Student: The target is a recombinase family protein from Chitinophaga.

Target sequence: MKIADLYIRARCDDPARQKLMEQLQEKELEEYCIANNIKIRAKVIDNCSAGNFDRPGWSEYYDRLVSSTVWPDLILFTTWDRFTRNLENFLIVKSNLDRMQITAKAIKTNIFLEAAIRTWRSKEL

Starting minibinder: QSLEDQLVSVMKKMVNKMSKSEAKEFGEIYFRFIFGIKTEKDVEKLISVMKQRLPSKYHPYIDEMERLMKMIVREQQ

Predicted complex (target, then binder):
């Protein structure tokens, strides 16, 4: 049975809509885990009301992850743009997690993103 | 050969000809748009920006990308 941590990030100028978007992401991820026999270990929630690119929840989570010897099999999010909108940062983070044998995965497939992953894999080095 | 494989093939051919800065600019444009692509018009918006920002020598590759990406969008409909 795979073990997953969930990463949830919603940014919206309206706090009520922000909370709704967080709840929808959480529900989608929970349903995915049930359907795929995945155990949820932890949930990390980030939000940014000011358009800031900082992700304090992720940073704190990642620091704990690196200092620990107990890792999930998966880090799940709904779409990749919840995690990052920067290709170079995406490739670096994914490479680091792969080295730790942690699969970062969006539960909603995006063929155009998969094409980018396959195209740039060798360029990051 | 799947449409995804064909798209990867044309993107790799283009990136292999690019400088590091050109490939970085292509990647930044591409990554900004792809999470919002639902229609062929969304593909056209991405392609327009790529042709505006990247040298014309890459336009044949960008045209083939457009063709393939529109076919992918049609299959998802």
């Amino acid at each position: 049975m795979k073990i997953a941590d969930l990463y949830i990030r919603a940014r919206c100028d309206d706090p009520a809509r922000q909370k709704l978007m967080e709840q929808l992401q959480e529900k989608e991820l929970e349903e995915y885990c049930i359907a795929n026999n995945i155990k949820i270990r932890a949930k990390v929630i980030d939000n940014c009301s000011a358009g800031n690119f900082d992700r304090p929840g992720w940073s704190e989570y990642y620091d704990r992850l690196v200092s620990s010897t107990v890792w999930p099999d998966l880090i799940l999010f709904t779409t990749w743009d919840r995690f990052t909108r920067n290709l170079e940062n995406f490739l670096i983070v994914k490479s680091n997690l792969d080295r730790m044998q942690i699969t970062a995965k969006a539960i909603k497939t995006n063929i155009f993103l998969e094409a980018a992953i396959r195209t740039w894999r060798s360029k990051e080095l | 050969q799947s449409l995804e494989d064909q798209l990867v093939s044309v993107m790799k051919k283009m990136v292999n000809k690019m400088s590091k800065s050109e490939a970085k600019e292509f990647g930044e444009i591409y990554f900004r748009f792809i999470f919002g692509i639902k229609t062929e018009k969304d593909v056209e918006k991405l392609i327009s920006v790529m042709k505006q920002r990247l040298p014309s020598k890459y336009h044949p590759y960008i045209d083939e990308m457009e063709r393939l990406m529109k076919m992918i969008v049609r299959e998802q409909q």

Every structure and outcome here is a model's prediction, untested by experiment.

What does V8→W/V15→L/F26→L/F35→K do to the binder?

Tutor: Predicted affinity falls sharply, and no reliable binding pose emerges. Residues numbered above 77 are the target's. Originally, binder V8 rests against A115 and R118, V15 and F26 against W120, and F35 against W80, D81 and L113. Crowding at 8 or a charge at 35 could be responsible.

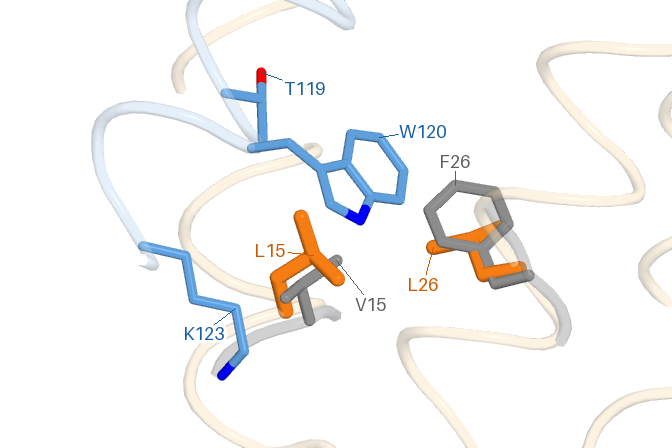
V15→L and F26→L near target T119, W120 and K123, with old side chains gray, new ones orange and target residues blue. Each close-up shows one of several predicted models, with close polar atoms joined by dashes; the description keeps to bonds found in a majority of the models.

Student: What about K24→W in helix 2?

Tutor: It is expected to enhance affinity, and gives the new working design. The lysine only grazes target E88, whereas tryptophan packs against E88 and L91. Its broad ring probably covers hydrophobic surface that was going unused.

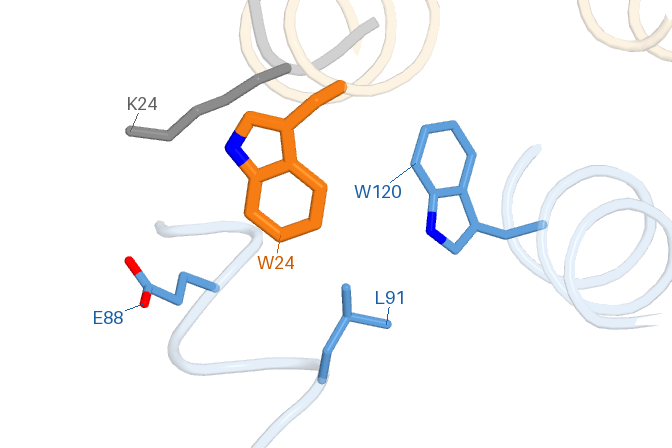
K24→W with target E88, L91 and W120.

Student: And K12→D/G27→K/Y30→L/F31→D?

Tutor: That is computed to be unfavorable. F31 normally nestles among target R85, N86, L87, F90 and L113; aspartate keeps only L87, adding a hydrogen bond to W120. L30 loses the tyrosine's contacts with F112 and A116. New contacts from D12 and K27 apparently cannot replace two rings.

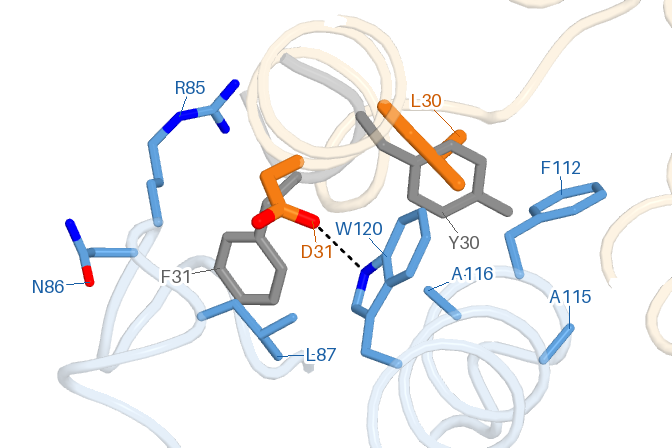
F31→D and Y30→L near target L87, F112, A116 and W120.

Student: How does L7→V/F26→Y/Y30→F/F35→H fare?

Tutor: It is expected to reduce affinity greatly. In helix 1, the shorter V7 no longer reaches target F112, while H35 loses R85 and L113. F30 keeps its packing but cannot hydrogen-bond to the F112 backbone. Thinner hydrophobic contact may explain the drop.

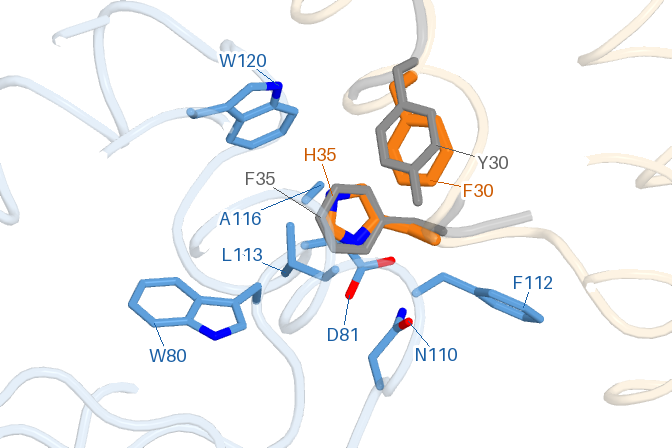
F35→H and Y30→F near target W80, D81, F112 and L113.

Student: Next is K12→D/V15→T/F35→N/I72→L.

Tutor: Predicted affinity falls. D12 forms a salt bridge with target K123, and T15 and N35 gain hydrogen bonds. But N35 gives up W80, R85 and L113, and L72 in helix 4 loses I111. The polar gains seem not to repay the lost packing.

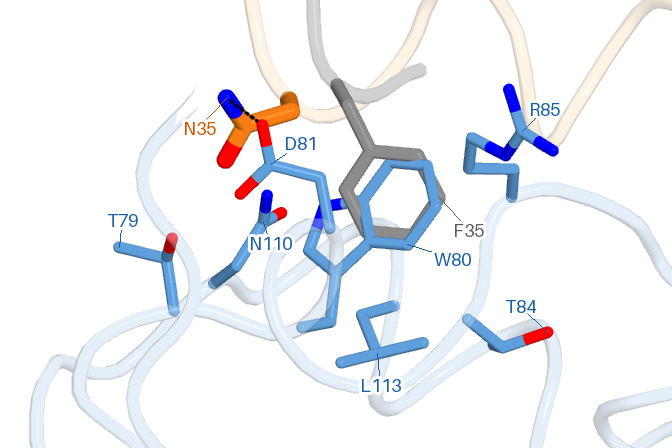
F35→N near target W80, D81, R85 and L113.

Student: What happens with G27→R/F31→D/F35→Q/H59→K?

Tutor: The set is computed to be unfavorable, and the binder shifts position. R27 reaches target W120 and L125, but D31 and Q35 abandon the phenylalanines' packing, and W24 leaves E88 and L91. Those two rings may hold helix 2 in place. Position 59 makes no lasting contact either way.

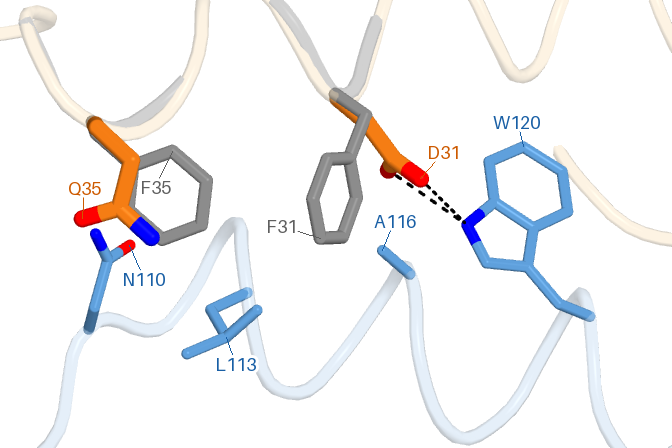
F31→D and F35→Q near target L113 and W120, with the old binder overlaid on the new pose.

Student: And K12→N/F31→E/F35→A/H59→G?

Tutor: Predicted affinity drops steeply, with no dependable pose to inspect. Both rings that meet target L113 are gone, a plausible cause, although glycine could also destabilize helix 4.

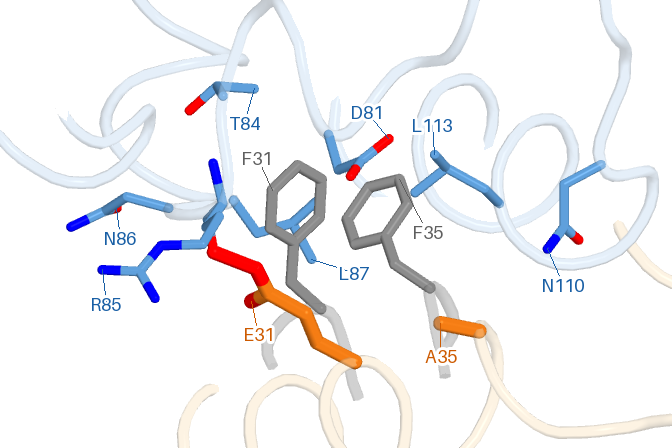
F31→E and F35→A near target D81, R85, L87 and L113.

Student: What does K12→M/A23→N/Y30→F/F31→M give?

Tutor: It is expected to reduce affinity, despite a new hydrogen bond from N23 to target W120. M31 retains L87 and L113 but misses R85, N86 and F90, hinting that this site needs a ring's breadth as well as hydrophobicity.

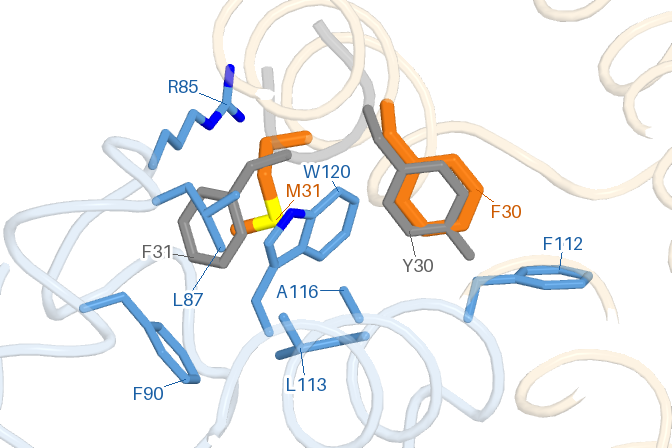
F31→M and Y30→F near target L87, F90, F112 and L113.

Student: What about F35→D alone?

Tutor: Predicted affinity falls, and here one mutation is accountable. Packing against target W80, D81, R85 and L113 disappears, and the new carboxylate sits near the similarly charged D81. Lost burial and repulsion probably both contribute.

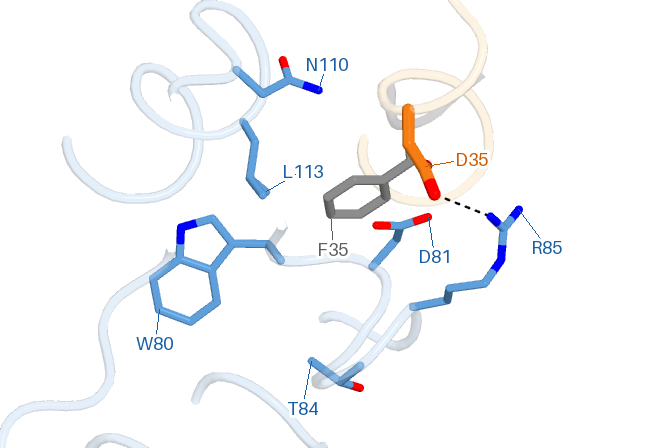
F35→D near target W80, D81, R85 and L113.

Student: And D5→E/F31→Q/I37→R/V73→A?

Tutor: This is computed to be highly unfavorable, leaving no trustworthy pose. In the working design, D5 pairs with target R118, while I37, in a loop, and V73, in helix 4, enclose F112. Disturbing that enclosure along with F31 may strip too much hydrophobic contact.

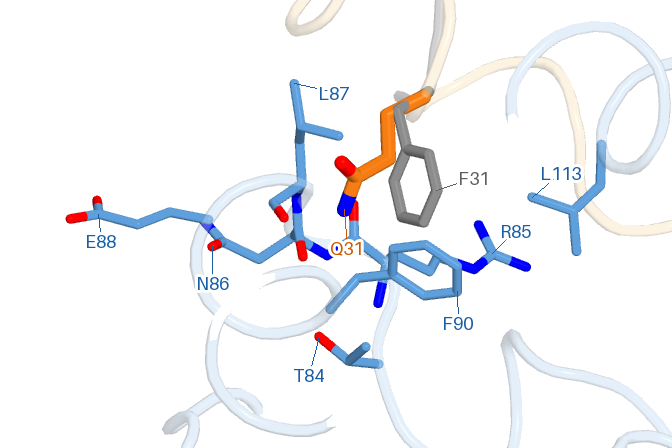
F31→Q near target R85, L87, F90 and L113, with the variant overlaid on the earlier pose.

Student: How about E4→K/L7→I/G27→M/E28→R?

Tutor: Predicted affinity rises, so this becomes the working design. Position 4 swaps its salt bridge from target R118 to E114, and R28 adds one with E88. Methionine packs against A116 and W120, where glycine offered almost nothing, though I7 makes less contact than leucine. Charge pairing and gap filling could both help; this round cannot separate them.

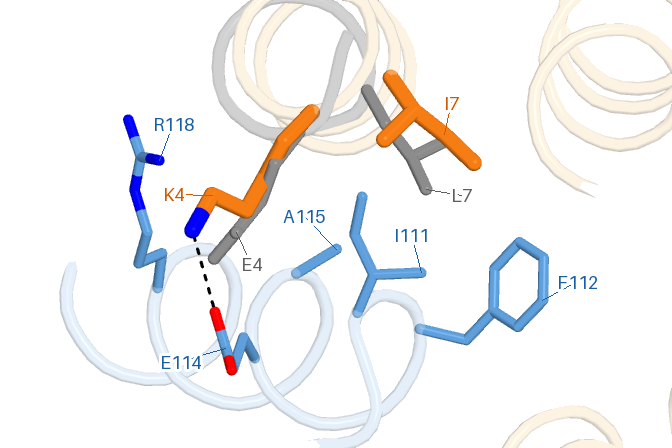
E4→K and L7→I near target I111, F112, E114 and R118.

Student: Then M11→W/A23→I/F31→N/F35→I?

Tutor: A large loss of affinity is predicted, and no convincing pose remains. M11 lies against target A115 and T119, where tryptophan may not fit, and both phenylalanines on L113 are again replaced.

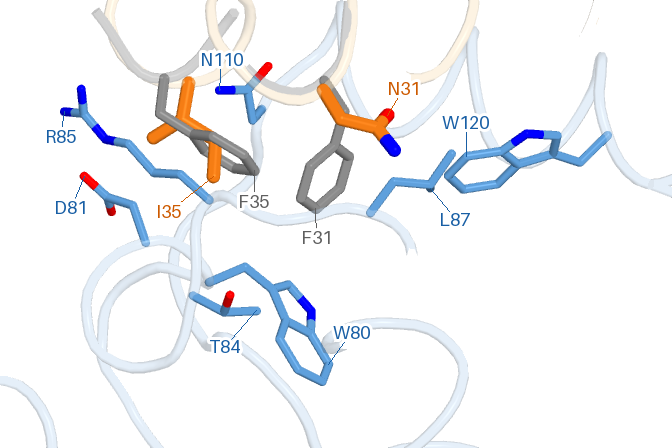
F35→I and F31→N near target W80, D81 and L87, with the variant overlaid on the earlier pose.

Student: What does D5→N/M27→I/F31→Y/Q76→R do?

Tutor: It is expected to reduce affinity substantially. The salt bridge to target R118 becomes a hydrogen bond, and I27 trades A116 for L87. Y31 keeps most of its packing and hydrogen-bonds to the T84 backbone. These modest changes do not clearly explain so large a fall.

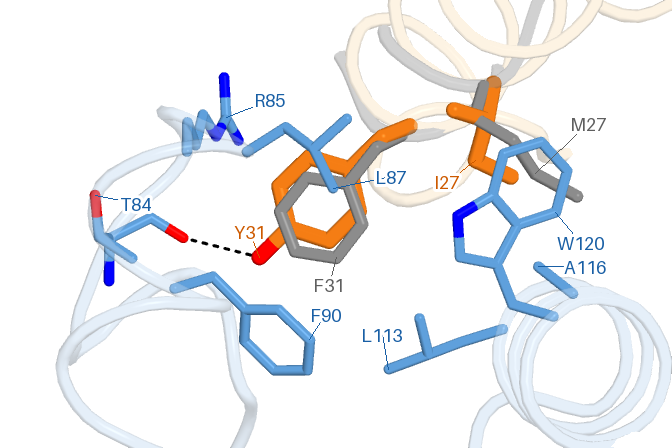
F31→Y and M27→I near target T84, L87, A116 and W120.

Student: And V15→E?

Tutor: Predicted affinity is essentially unchanged, so the working design stays. Valine packs against target T119 and K123, with a backbone hydrogen bond to the latter; glutamate merely brushes T119 and W120. This end of helix 1 seems to contribute little.

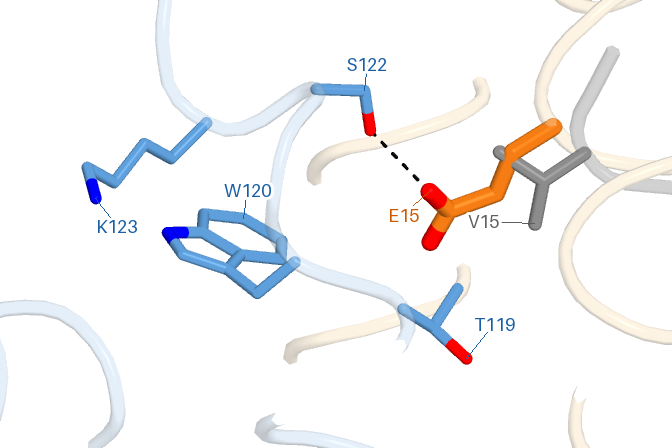
V15→E near target T119, W120 and K123.

Student: What about K4→V?

Tutor: It is computed to be roughly neutral and is not kept. Valine still packs against target I111 and E114 without the salt bridge, which suggests that this charge pair is dispensable.

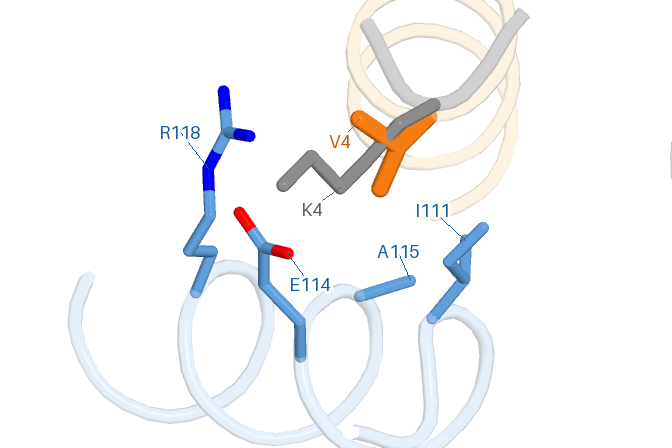
K4→V near target I111 and E114.

Student: How does V8→R/Y30→W/F31→L/I34→A fare?

Tutor: Predicted affinity plunges, and the pose is unresolved. Arginine at 8 would sit by the positive target R118, while the other mutations reshape the surface covering F112 and L113. Either disturbance could matter.

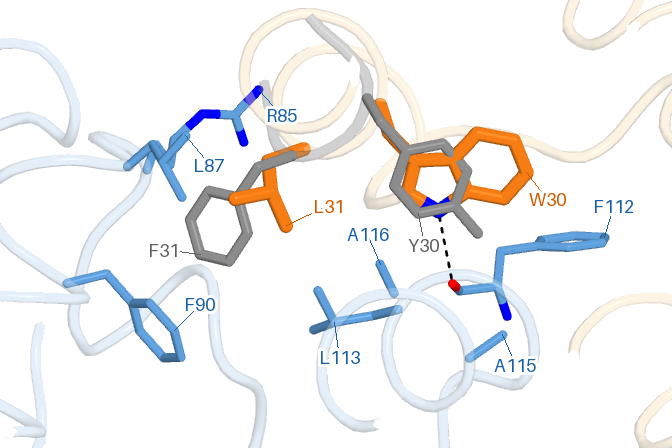
F31→L and Y30→W near target L87, F90, F112 and L113.

Student: And K4→L/A23→G/R32→K/E75→Q?

Tutor: Expected affinity holds about level, and the working design stands. L4 loses the salt bridge but adds target A115, while G23 loses L125. Positions 32 and 75 make little or no contact before or after. Position 4 again looks tolerant.

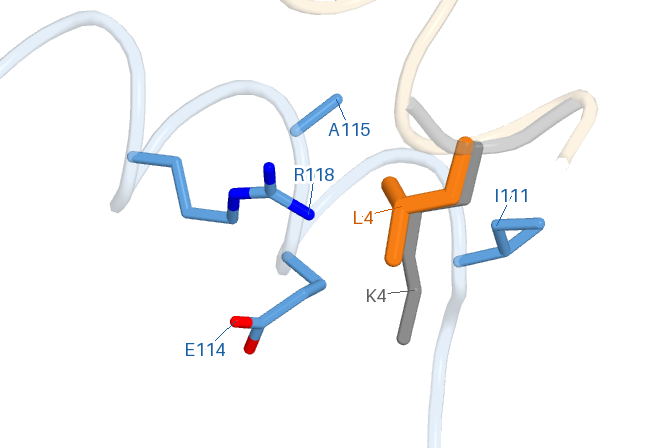
K4→L near target I111, E114 and A115.

Student: What happens with K4→H/M27→F/R28→Y/F31→N?

Tutor: That is computed to be strongly unfavorable. H4 and F27 touch more of the target, but Y28 loses the E88 salt bridge, N31 keeps only L87, and W24 slips off L91. Extra contact elsewhere apparently cannot offset those losses.

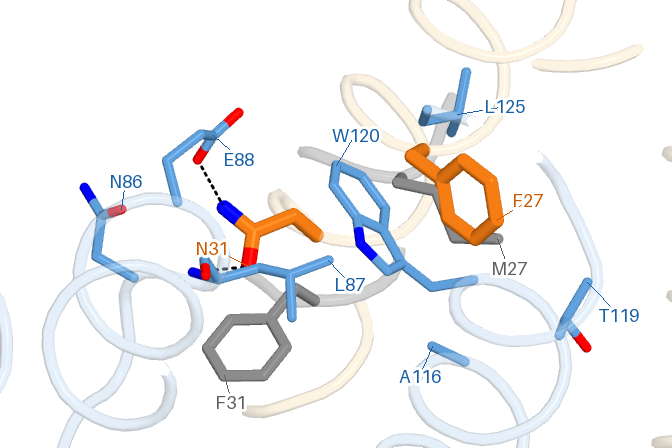
F31→N and M27→F near target L87, A116, W120 and L125.

Student: And Y30→F/F33→H/I34→L/G36→S?

Tutor: It is expected to enhance affinity and is carried forward. F30 still covers target F112 and A116 without its hydrogen bond, L34 keeps F112 and L113, and V73 regains F112. H33 makes no stable contact, and S36 just skims R85. Subtler fit may help, but the contacts do not single out a cause. Y30→F also appears in two losing rounds, so its own effect is uncertain.

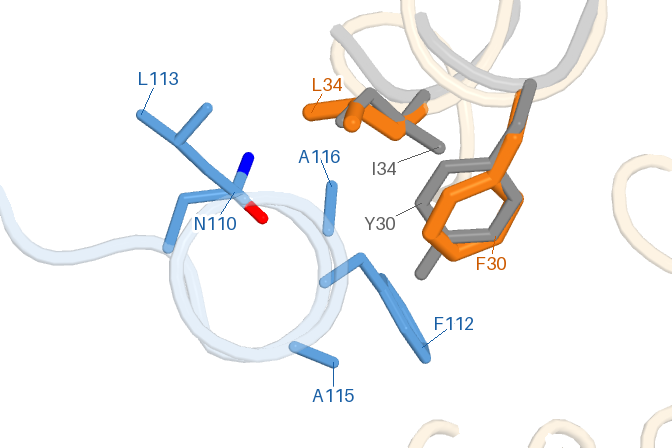
I34→L and Y30→F near target F112, L113 and A116.

Student: Which design comes out best, and what does this target want?

Tutor: The one just described, with far higher predicted affinity than the start and a confidently modelled interface. It combines K24→W, E4→K/L7→I/G27→M/E28→R and Y30→F/F33→H/I34→L/G36→S.

Final sequence: QSLKDQIVSVMKKMVNKMSKSEAWEFMRIFFRHLFSIKTEKDVEKLISVMKQRLPSKYHPYIDEMERLMKMIVREQQ

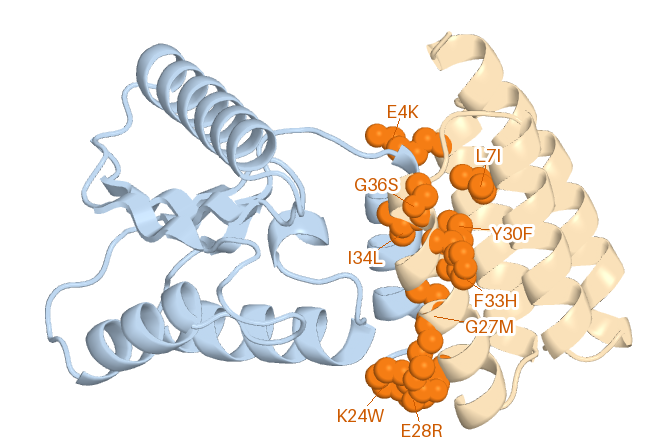
The final complex, with the target pale blue, the binder pale orange and side chains that differ from the start as orange spheres.

Tutor: The predictions favor a hydrophobic face centered on helix 2. Keep phenylalanine at binder 31, against target L87, F90 and L113, and at 35, against W80 and L113. Every round replacing either fares worse, though only F35→D is isolated. Tryptophan at 24, covering L91, is the clearest individual gain.

The best design also surrounds target F112 with a ring at 30 and aliphatic side chains at 7, 34, 37, 69, 72 and 73. V8 and M11 lie on A115, M27 fills in beside W120, and D5 and R28 pair with R118 and E88. Positions 4 and 15 allow some variety. The predictions argue against acid at 35, bulky replacements at 8 and 11 (seen only in combinations), and trading the central aromatic packing for polar contacts.